Q: The target is CpcD from Cyanophyceae: MISSFQATDAKSEVIHPLEHPAPEIQPHQETVRITVTSSPEGVKAVIHDLHSRRFAEANDWCPPVPTGKVGEVMTVLMKRVWID
The starting antibody Fv, numbered sequentially along each chain, is: VH: EVKLHQSGAELVNPGASVKISCKAPGYLSLSPYFEWVKQRPGHGLEWIGEIRTDKGTTNYNEKFKDKATFTADTSSNTAYMQLSSLTSDDSAVYYCAKGAFEYWGQGTTVTVSS VL: DIELTQSPSSMYASLGERVTITCKASQDVDNELNWFQQKPGKSPKTLIYHADTLDDGVPSRFSGSGSGQDYSLIISSLEFEDMGIYYCLQLDDYPFTFGGGTKLELK

In silico complex, binder last:
């Protein structure tokens, strides 16, 4: 029995063709969200290290916000990446 | 293996301009900076400047600010450097680099005829 | 501009020898210092970044050390394929600057 249902004679499943065309292999961009969750000192250390590695500037990150856990903050960086 | 692909060698007359391209693979797009470096025989390596392609901002070495102009095409992950008013002192191999200079292009030789 | 002074400018060394190349910066560069190897006709190849971190695929006989203004590249036991020119680069402050290079040749 196919995992379905209902008010039909469907003891057998109808075989459907692929619902969308095969993806074209084309370059595209995606948005990547990067989060850092740590103590304020840990977040600062990661931001500094990534700056020194030419990954991101300090201003690219949102201001750190509390997570609700004592002594813990988080920050977010959004990047556009090219997928080819 | 070469990770960045640069445009081919140029032989040009004094006073002309050239435009060098540098294409990066998509997996290097997380680092937004393209660096440009000049190497003359016997003169080592000189940093020309950089372009941050996600924002289009540039930093030039003051020595090259009237010589080099950076542009980029983010849709193809390609950076460009135009060199203007060429003289024999501009004959060199020009490299692009990415990822805090971890990845380099193969170099583009520019020869300015004397 | 931050000046990087490499020493020696050239040297001869034997296979298996310990080789030390130095790079002195005109000011503190906060370990933002990379080392490169360049062979004739080739692009520079990264060996060390952030003063002491070995890049992927670089043999463990290479190491970096130093802090502040004084940095060193060390080859613990020289191999034939280590011949070439070695450069340091600081990326602490604009403009980024390279050392003058050290040419390493077999004795």
């Amino acid at each position: 029995m196919i995992s379905s249902f209902q008010a039909t004679d469907a003891k057998s499943e109808v075989i459907h063709p692929l619902e969308h065309p095969a993806p074209e292999i084309q370059p595209h961009q995606e948005t990547v969200r990067i989060t850092v969750t740590s103590s304020p000192e840990g977040v600062k250390a990661v931001i500094h290290d990534l700056h020194s590695r030419r990954f991101a500037e300090a201003n690219d990150w949102c201001p750190p916000v509390p997570t609700g856990k004592v002594g813990e903050v988080m920050t977010v960086l959004m990047k556009r990446v090219w997928i080819d | 293996e070469v990770k960045l692909h640069q445009s081919g060698a140029e032989l040009v007359n004094p006073g002309a301009s050239v435009k060098i391209s540098c294409k990066a693979p998509g997996y290097l797009s997380l680092s937004p900076y393209f660096e440009w470096v000049k190497q003359r025989p016997g003169h080592g390596l000189e940093w020309i400047g950089e372009i941050r392609t996600d924002k289009g901002t540039t930093n030039y070495n003051e020595k090259f600010k009237d010589k080099a102009t950076f542009t980029a095409d983010t849709s193809s992950n390609t950076a460009y450097m135009q060199l203007s008013s060429l003289t024999s002192d501009d004959s060199a191999v020009y490299y692009c680099a990415k990822g805090a200079f971890e990845y380099w292009g193969q170099g583009t030789t520019v020869t300015v005829s004397s | 501009d931050i000046e990087l002074t490499q020493s020696p400018s050239s040297m001869y060394a034997s296979l298996g020898e310990r080789v030390t190349i130095t790079c002195k910066a005109s000011q503190d560069v906060d370990n933002e210092l990379n080392w490169f190897q360049q062979k004739p006709g080739k692009s520079p190849k990264t060996l060390i970044y952030h003063a002491d971190t070995l890049d992927d695929g670089v043999p463990s006989r290479f190491s970096g050390s130093g802090s502040g203004q004084d940095y060193s590249l060390i080859i613990s036991s020289l191999e034939f394929e280590d011949m070439g020119i070695y450069y340091c680069l600081q990326l602490d402050d604009y403009p980024f600057t390279f050392g003058g290079g050290t040419k390493l040749e077999l004795k």

A: All structures and binding changes here are computed predictions, not laboratory measurements.

Q: True or false: VH Y33F/A100P weakens predicted binding.

A: False, it strengthens it, and both mutations are kept. In CDR-H1, phenylalanine gives up tyrosine's hydrogen bond to target E57 but lies against both E57 and R54. In CDR-H3, alanine rested on target R54, while proline only grazes S52, R53 and R54. VH S31 gains contact with R54, though hydrogen bonds to target W82 and D84 disappear. These contacts don't clearly explain the gain.

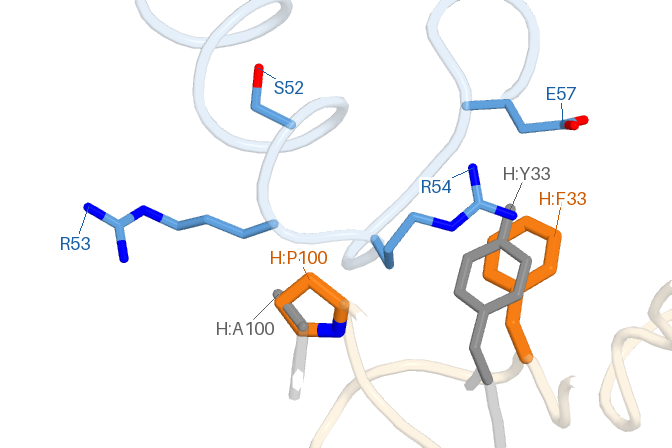
VH Y33F/A100P near target S52, R53, R54 and E57, with old side chains gray, new ones orange and target residues blue. In every panel, a dashed line is a polar contact in that particular model; a bond that most other predictions lack is treated as absent in the text.

Q: How does VH F33Y/VL Y94K stack up against the best design so far?

A: Behind it, in predicted binding. Tyrosine regains its hydrogen bond to target E57, but VH R52 loses its salt bridge to that residue. In CDR-L3, a tyrosine that hydrogen-bonded to target R54 becomes a lysine, putting two positive charges close together. Repulsion is a plausible cause, though neither mutation is isolated.

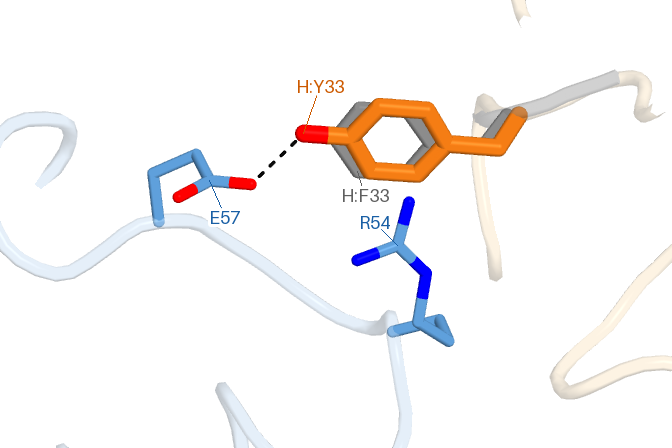
VH F33Y beside target R54 and E57.

Q: VH P32N/P100L: good idea or bad idea for binding?

A: Bad idea; predicted binding drops sharply, and no reliable complex emerges. Both prolines touched the target only lightly, VH P32 at R54, F55 and K79, and VH P100 at S52 to R54. Proline restricts the backbone, so replacing both may loosen CDR-H1 and CDR-H3.

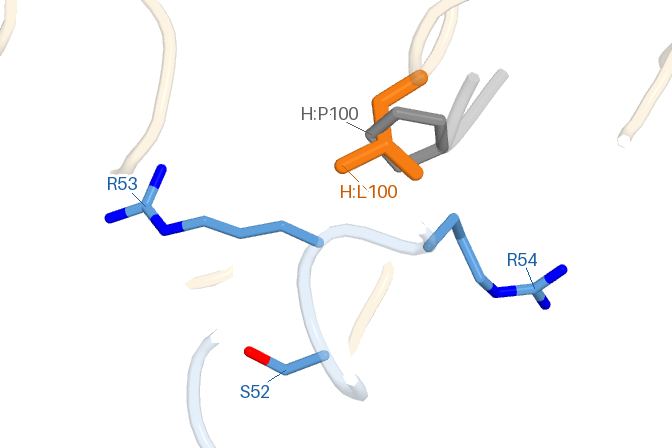
VH P100L near target S52, R53 and R54.

Q: Is VH E35D/P100I a gain-of-affinity change?

A: Yes, predicted affinity improves, making this the best design so far. The shorter aspartate in CDR-H1 keeps the salt bridge to target R54. Isoleucine sits against target R53 and R54, which proline only brushed; arginine's long hydrocarbon stem can suit such a nonpolar neighbor. The VH G99 backbone now hydrogen-bonds to R54, and VL H50 hydrogen-bonds to the target S52 backbone as VL E32 loses its bond to S52. A snugger fit may explain the pair's gain.

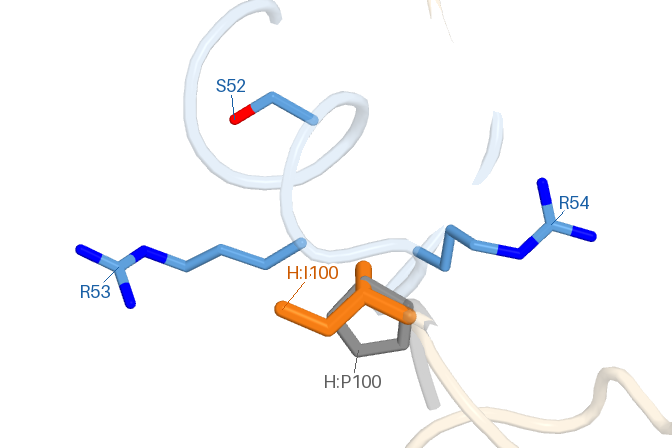
VH P100I near target S52, R53 and R54.

Q: True or false: VH G26T/VL T53D weakens predicted binding.

A: True, by a wide margin, with the binder's placement left uncertain. VH G26 in CDR-H1 only skimmed target W82, and VL T53 in CDR-L2 had no consistent contact, so lost contacts explain little. Glycine may allow a backbone shape that threonine resists.

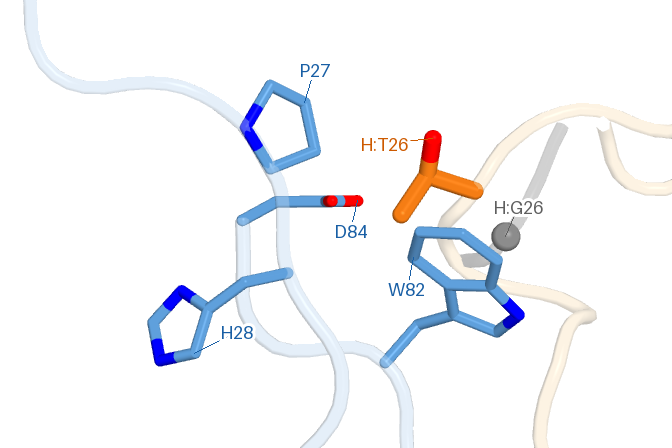
VH G26T laid onto the earlier design's pose, near target P27, H28, W82 and D84.

Q: Where does VH P32R/F33Y stand against the best design so far?

A: Far behind in the predictions, with no dependable binding pose. Arginine brings bulk and positive charge to where proline lay near target R54 and K79, both positive. Tyrosine adds a hydroxyl to the ring that lay against R54 and E57. Both positions have changed in earlier losing mutants, so either could be responsible.

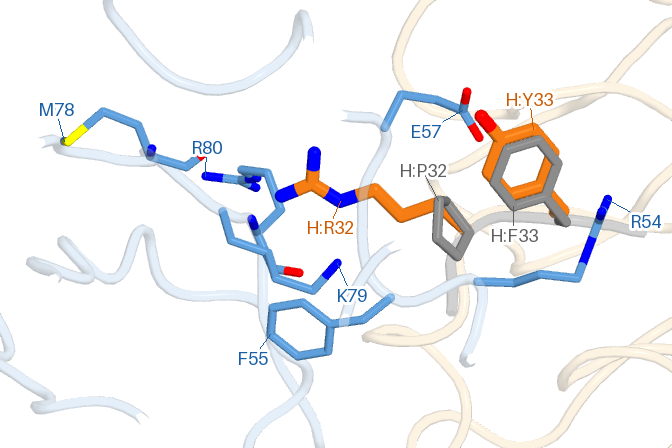
VH P32R/F33Y laid onto the earlier design's pose, near target R54, F55, E57, M78, K79 and R80.

Q: Is VH P32D/G56R a good idea or a bad one?

A: A bad one; expected binding falls steeply, and the complex is unresolved. Aspartate might seem to suit target R54 and K79, yet mutants with neutral, positive and negative replacements for VH P32 have now all lost. That points toward loop shape more than charge. VH G56 in CDR-H2 had no regular contact, but losing its flexibility could also matter.

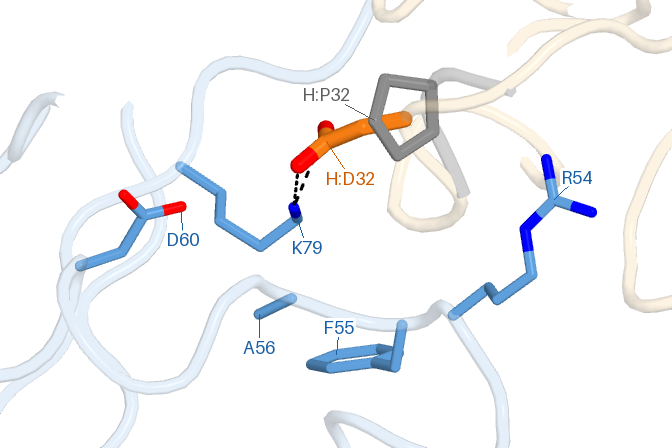
VH P32D near target R54, F55, A56, D60 and K79.

Q: Does VH F33Y/I100L gain affinity?

A: No, predicted affinity is greatly reduced, and no convincing pose remains. The mutations look conservative, but both alter side chains that rested on target R54. Leucine branches farther from the backbone than isoleucine and may fit less well against target R53 and R54, while tyrosine makes the ring longer and more polar.

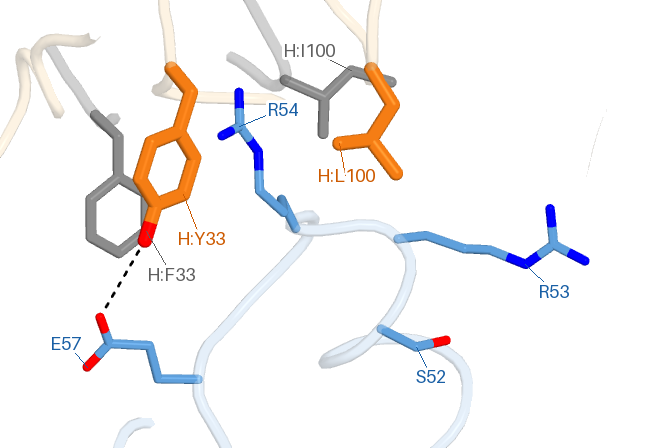
VH F33Y/I100L near target S52, R53, R54 and E57.

Q: True or false: VH L30P/S31R makes a weaker binder in the predictions.

A: True, it becomes weaker. In CDR-H1, proline preserves leucine's contacts with target F55 and V81 and the backbone hydrogen bond to K79. Serine, however, nestled against target R54 and hydrogen-bonded to its backbone, whereas arginine hardly reaches R53 or R54. That loss seems the likelier cause, and a new backbone hydrogen bond from VH T74 to target Q29 doesn't make up for it.

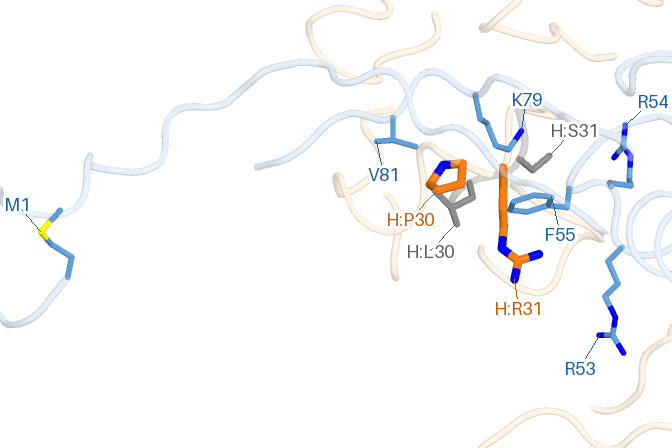
VH L30P/S31R near target M1, R53, R54, F55, K79 and V81.

Q: How does VH P32D/I100L compare with the best design so far?

A: It trails badly in predicted binding and has no trustworthy pose. It removes both the proline near target R54, F55 and K79 and the isoleucine against R53 and R54. Each mutation has already appeared in a heavy loss, and combining them doesn't separate their effects.

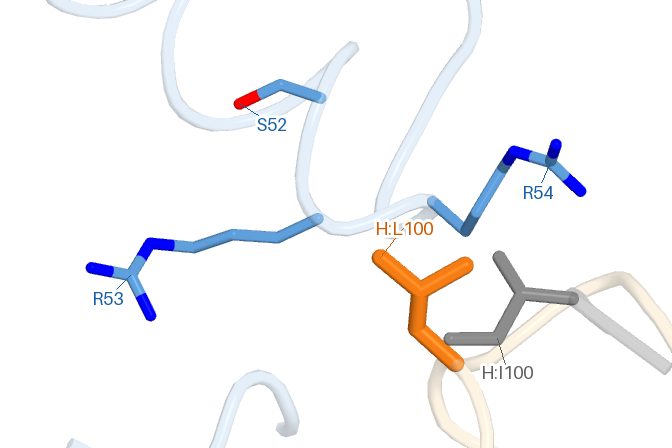
VH I100L near target S52, R53 and R54.

Q: VH P32K/R52L: good or bad for binding?

A: Bad; modelled binding plunges, and the binder finds no clear placement. VH R52 in CDR-H2 formed a salt bridge with target D60, which uncharged leucine cannot make. Lysine again displaces the CDR-H1 proline, so lost charge pairing and altered loop shape may both contribute.

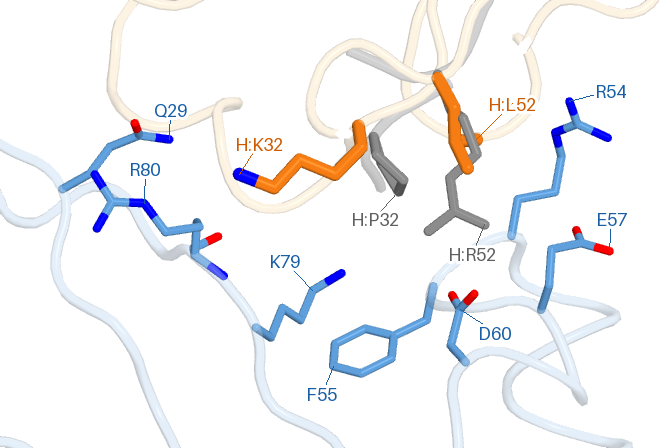
VH P32K/R52L laid onto the earlier design's pose, near target Q29, R54, F55, E57, D60, K79 and R80.

Q: Does VH I100L/VL Y94S raise affinity?

A: No, it lowers predicted affinity a great deal. Leucine still lies against target R53 and R54, while serine loses tyrosine's faint contact with R54. Farther off, VL H50 no longer rests on target S52, nor VH Y27 on target D84. Leucine may subtly shift the fit, but these changes only partly explain so large a drop.

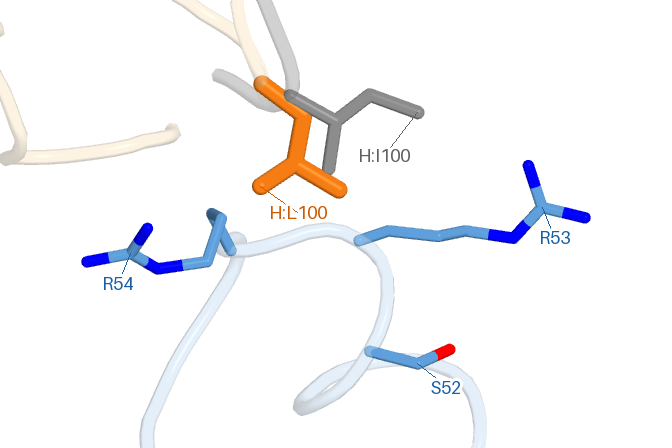
VH I100L near target S52, R53 and R54, with the old binder laid onto the new pose.

Q: True or false: VH F33L/K55Q reduces predicted binding.

A: True, severely, and the bound arrangement becomes unreliable. Leucine lacks the flat aromatic face that lay against target R54 and E57. In CDR-H2, glutamine removes the positive charge that paired with target D60. Either loss could account for the result.

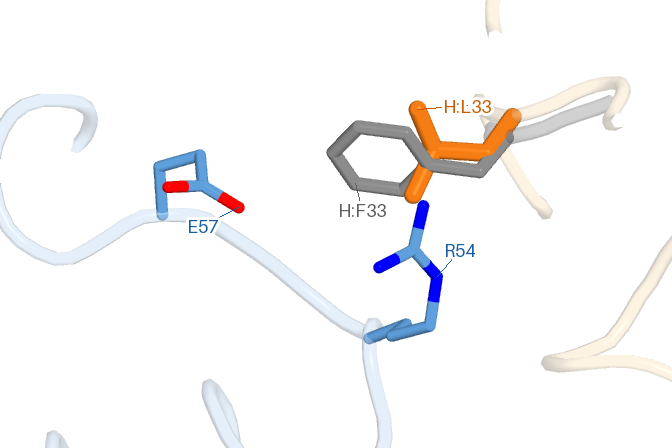
VH F33L laid onto the earlier design's pose, beside target R54 and E57.

Q: How does VH E50S/VL L91M measure up to the best design so far?

A: It comes out ahead in predicted binding, and both mutations are kept. In CDR-H2, serine surrenders glutamate's salt bridge to target R54 and makes only marginal contact. In CDR-L3, flexible methionine settles against R54, where leucine no longer had a lasting contact. With VH D35 already pairing with that arginine, nonpolar contact may be worth more than a second acid, though the credit belongs to the pair.

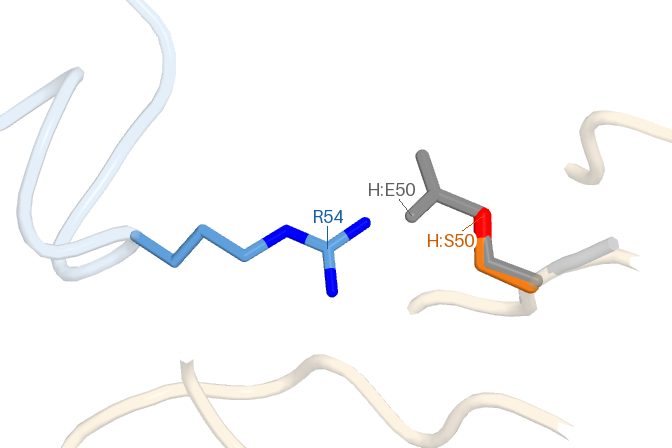
VH E50S beside target R54.

Q: Good idea or bad idea: VH L30Y/F33D?

A: Bad idea; computed binding is far weaker, without a credible pose. Tyrosine is bulkier and more polar than the leucine that sat against target F55 and V81. Aspartate could in principle pair with target R54, but it removes the ring and puts negative charge near target E57.

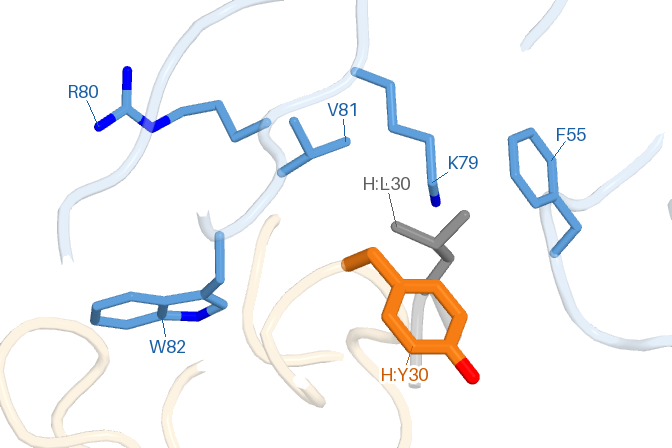
VH L30Y laid onto the earlier design's pose, near target F55, K79, R80, V81 and W82.

Q: Is VH L30F/F33V an affinity-gaining change?

A: No, predicted affinity falls substantially. Phenylalanine keeps leucine's interactions and also leans on target K79, and hydrogen bonds to target W82 and D84 return. But the smaller valine touches target R54 without reaching E57. Packing also disappears between VH S31 and R54, VL E32 and target S52, and VH Y27 and D84. Thinner coverage around R54 may outweigh the additions.

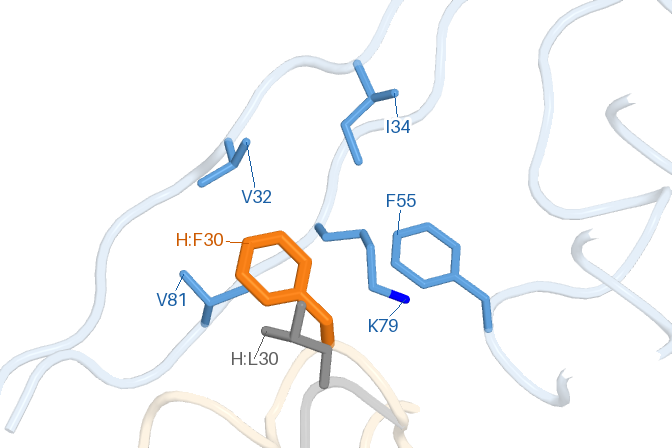
VH L30F near target V32, I34, F55, K79 and V81.

Q: Which design is best overall?

A: The one carrying VH Y33F/E35D/E50S/A100I and VL L91M. It is predicted to bind far better than the start, with moderate confidence in its interface. Its sequence is: VH: EVKLHQSGAELVNPGASVKISCKAPGYLSLSPFFDWVKQRPGHGLEWIGSIRTDKGTTNYNEKFKDKATFTADTSSNTAYMQLSSLTSDDSAVYYCAKGIFEYWGQGTTVTVSS VL: DIELTQSPSSMYASLGERVTITCKASQDVDNELNWFQQKPGKSPKTLIYHADTLDDGVPSRFSGSGSGQDYSLIISSLEFEDMGIYYCLQMDDYPFTFGGGTKLELK

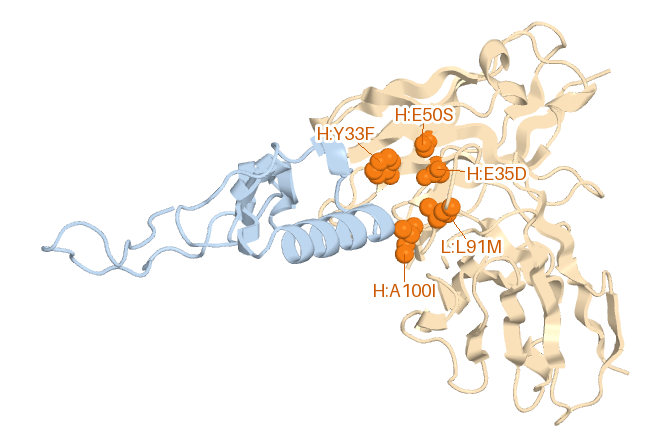
The whole final complex, with the target pale blue, the binder pale orange and side chains that differ from the start as orange spheres.

Q: What does this target want from a binder?

A: Above all, the predictions favor enclosing target R54, a loop arginine. That means one acid, VH D35; hydrogen bonds from the small VH S31 and the VH G99 backbone; and nonpolar walls from VH F33, VH I100, VL M91 and VL F96.

Around that center, they favor positive side chains at VH R52 and K55 for target D60, with R52 also reaching E57, and a moderately sized hydrophobic residue, VH L30, against target F55 and V81. VL H50 and E32 cover target S52, while VH N77 and Y27 rest on target W82 and D84.

They disfavor replacing VH P32 or F33, using leucine at VH 100, removing the charges facing target D60, and placing positive side chains beside target R54. Every mutant carries two mutations, so these preferences are inferences, firmest where the same position recurs with different partners.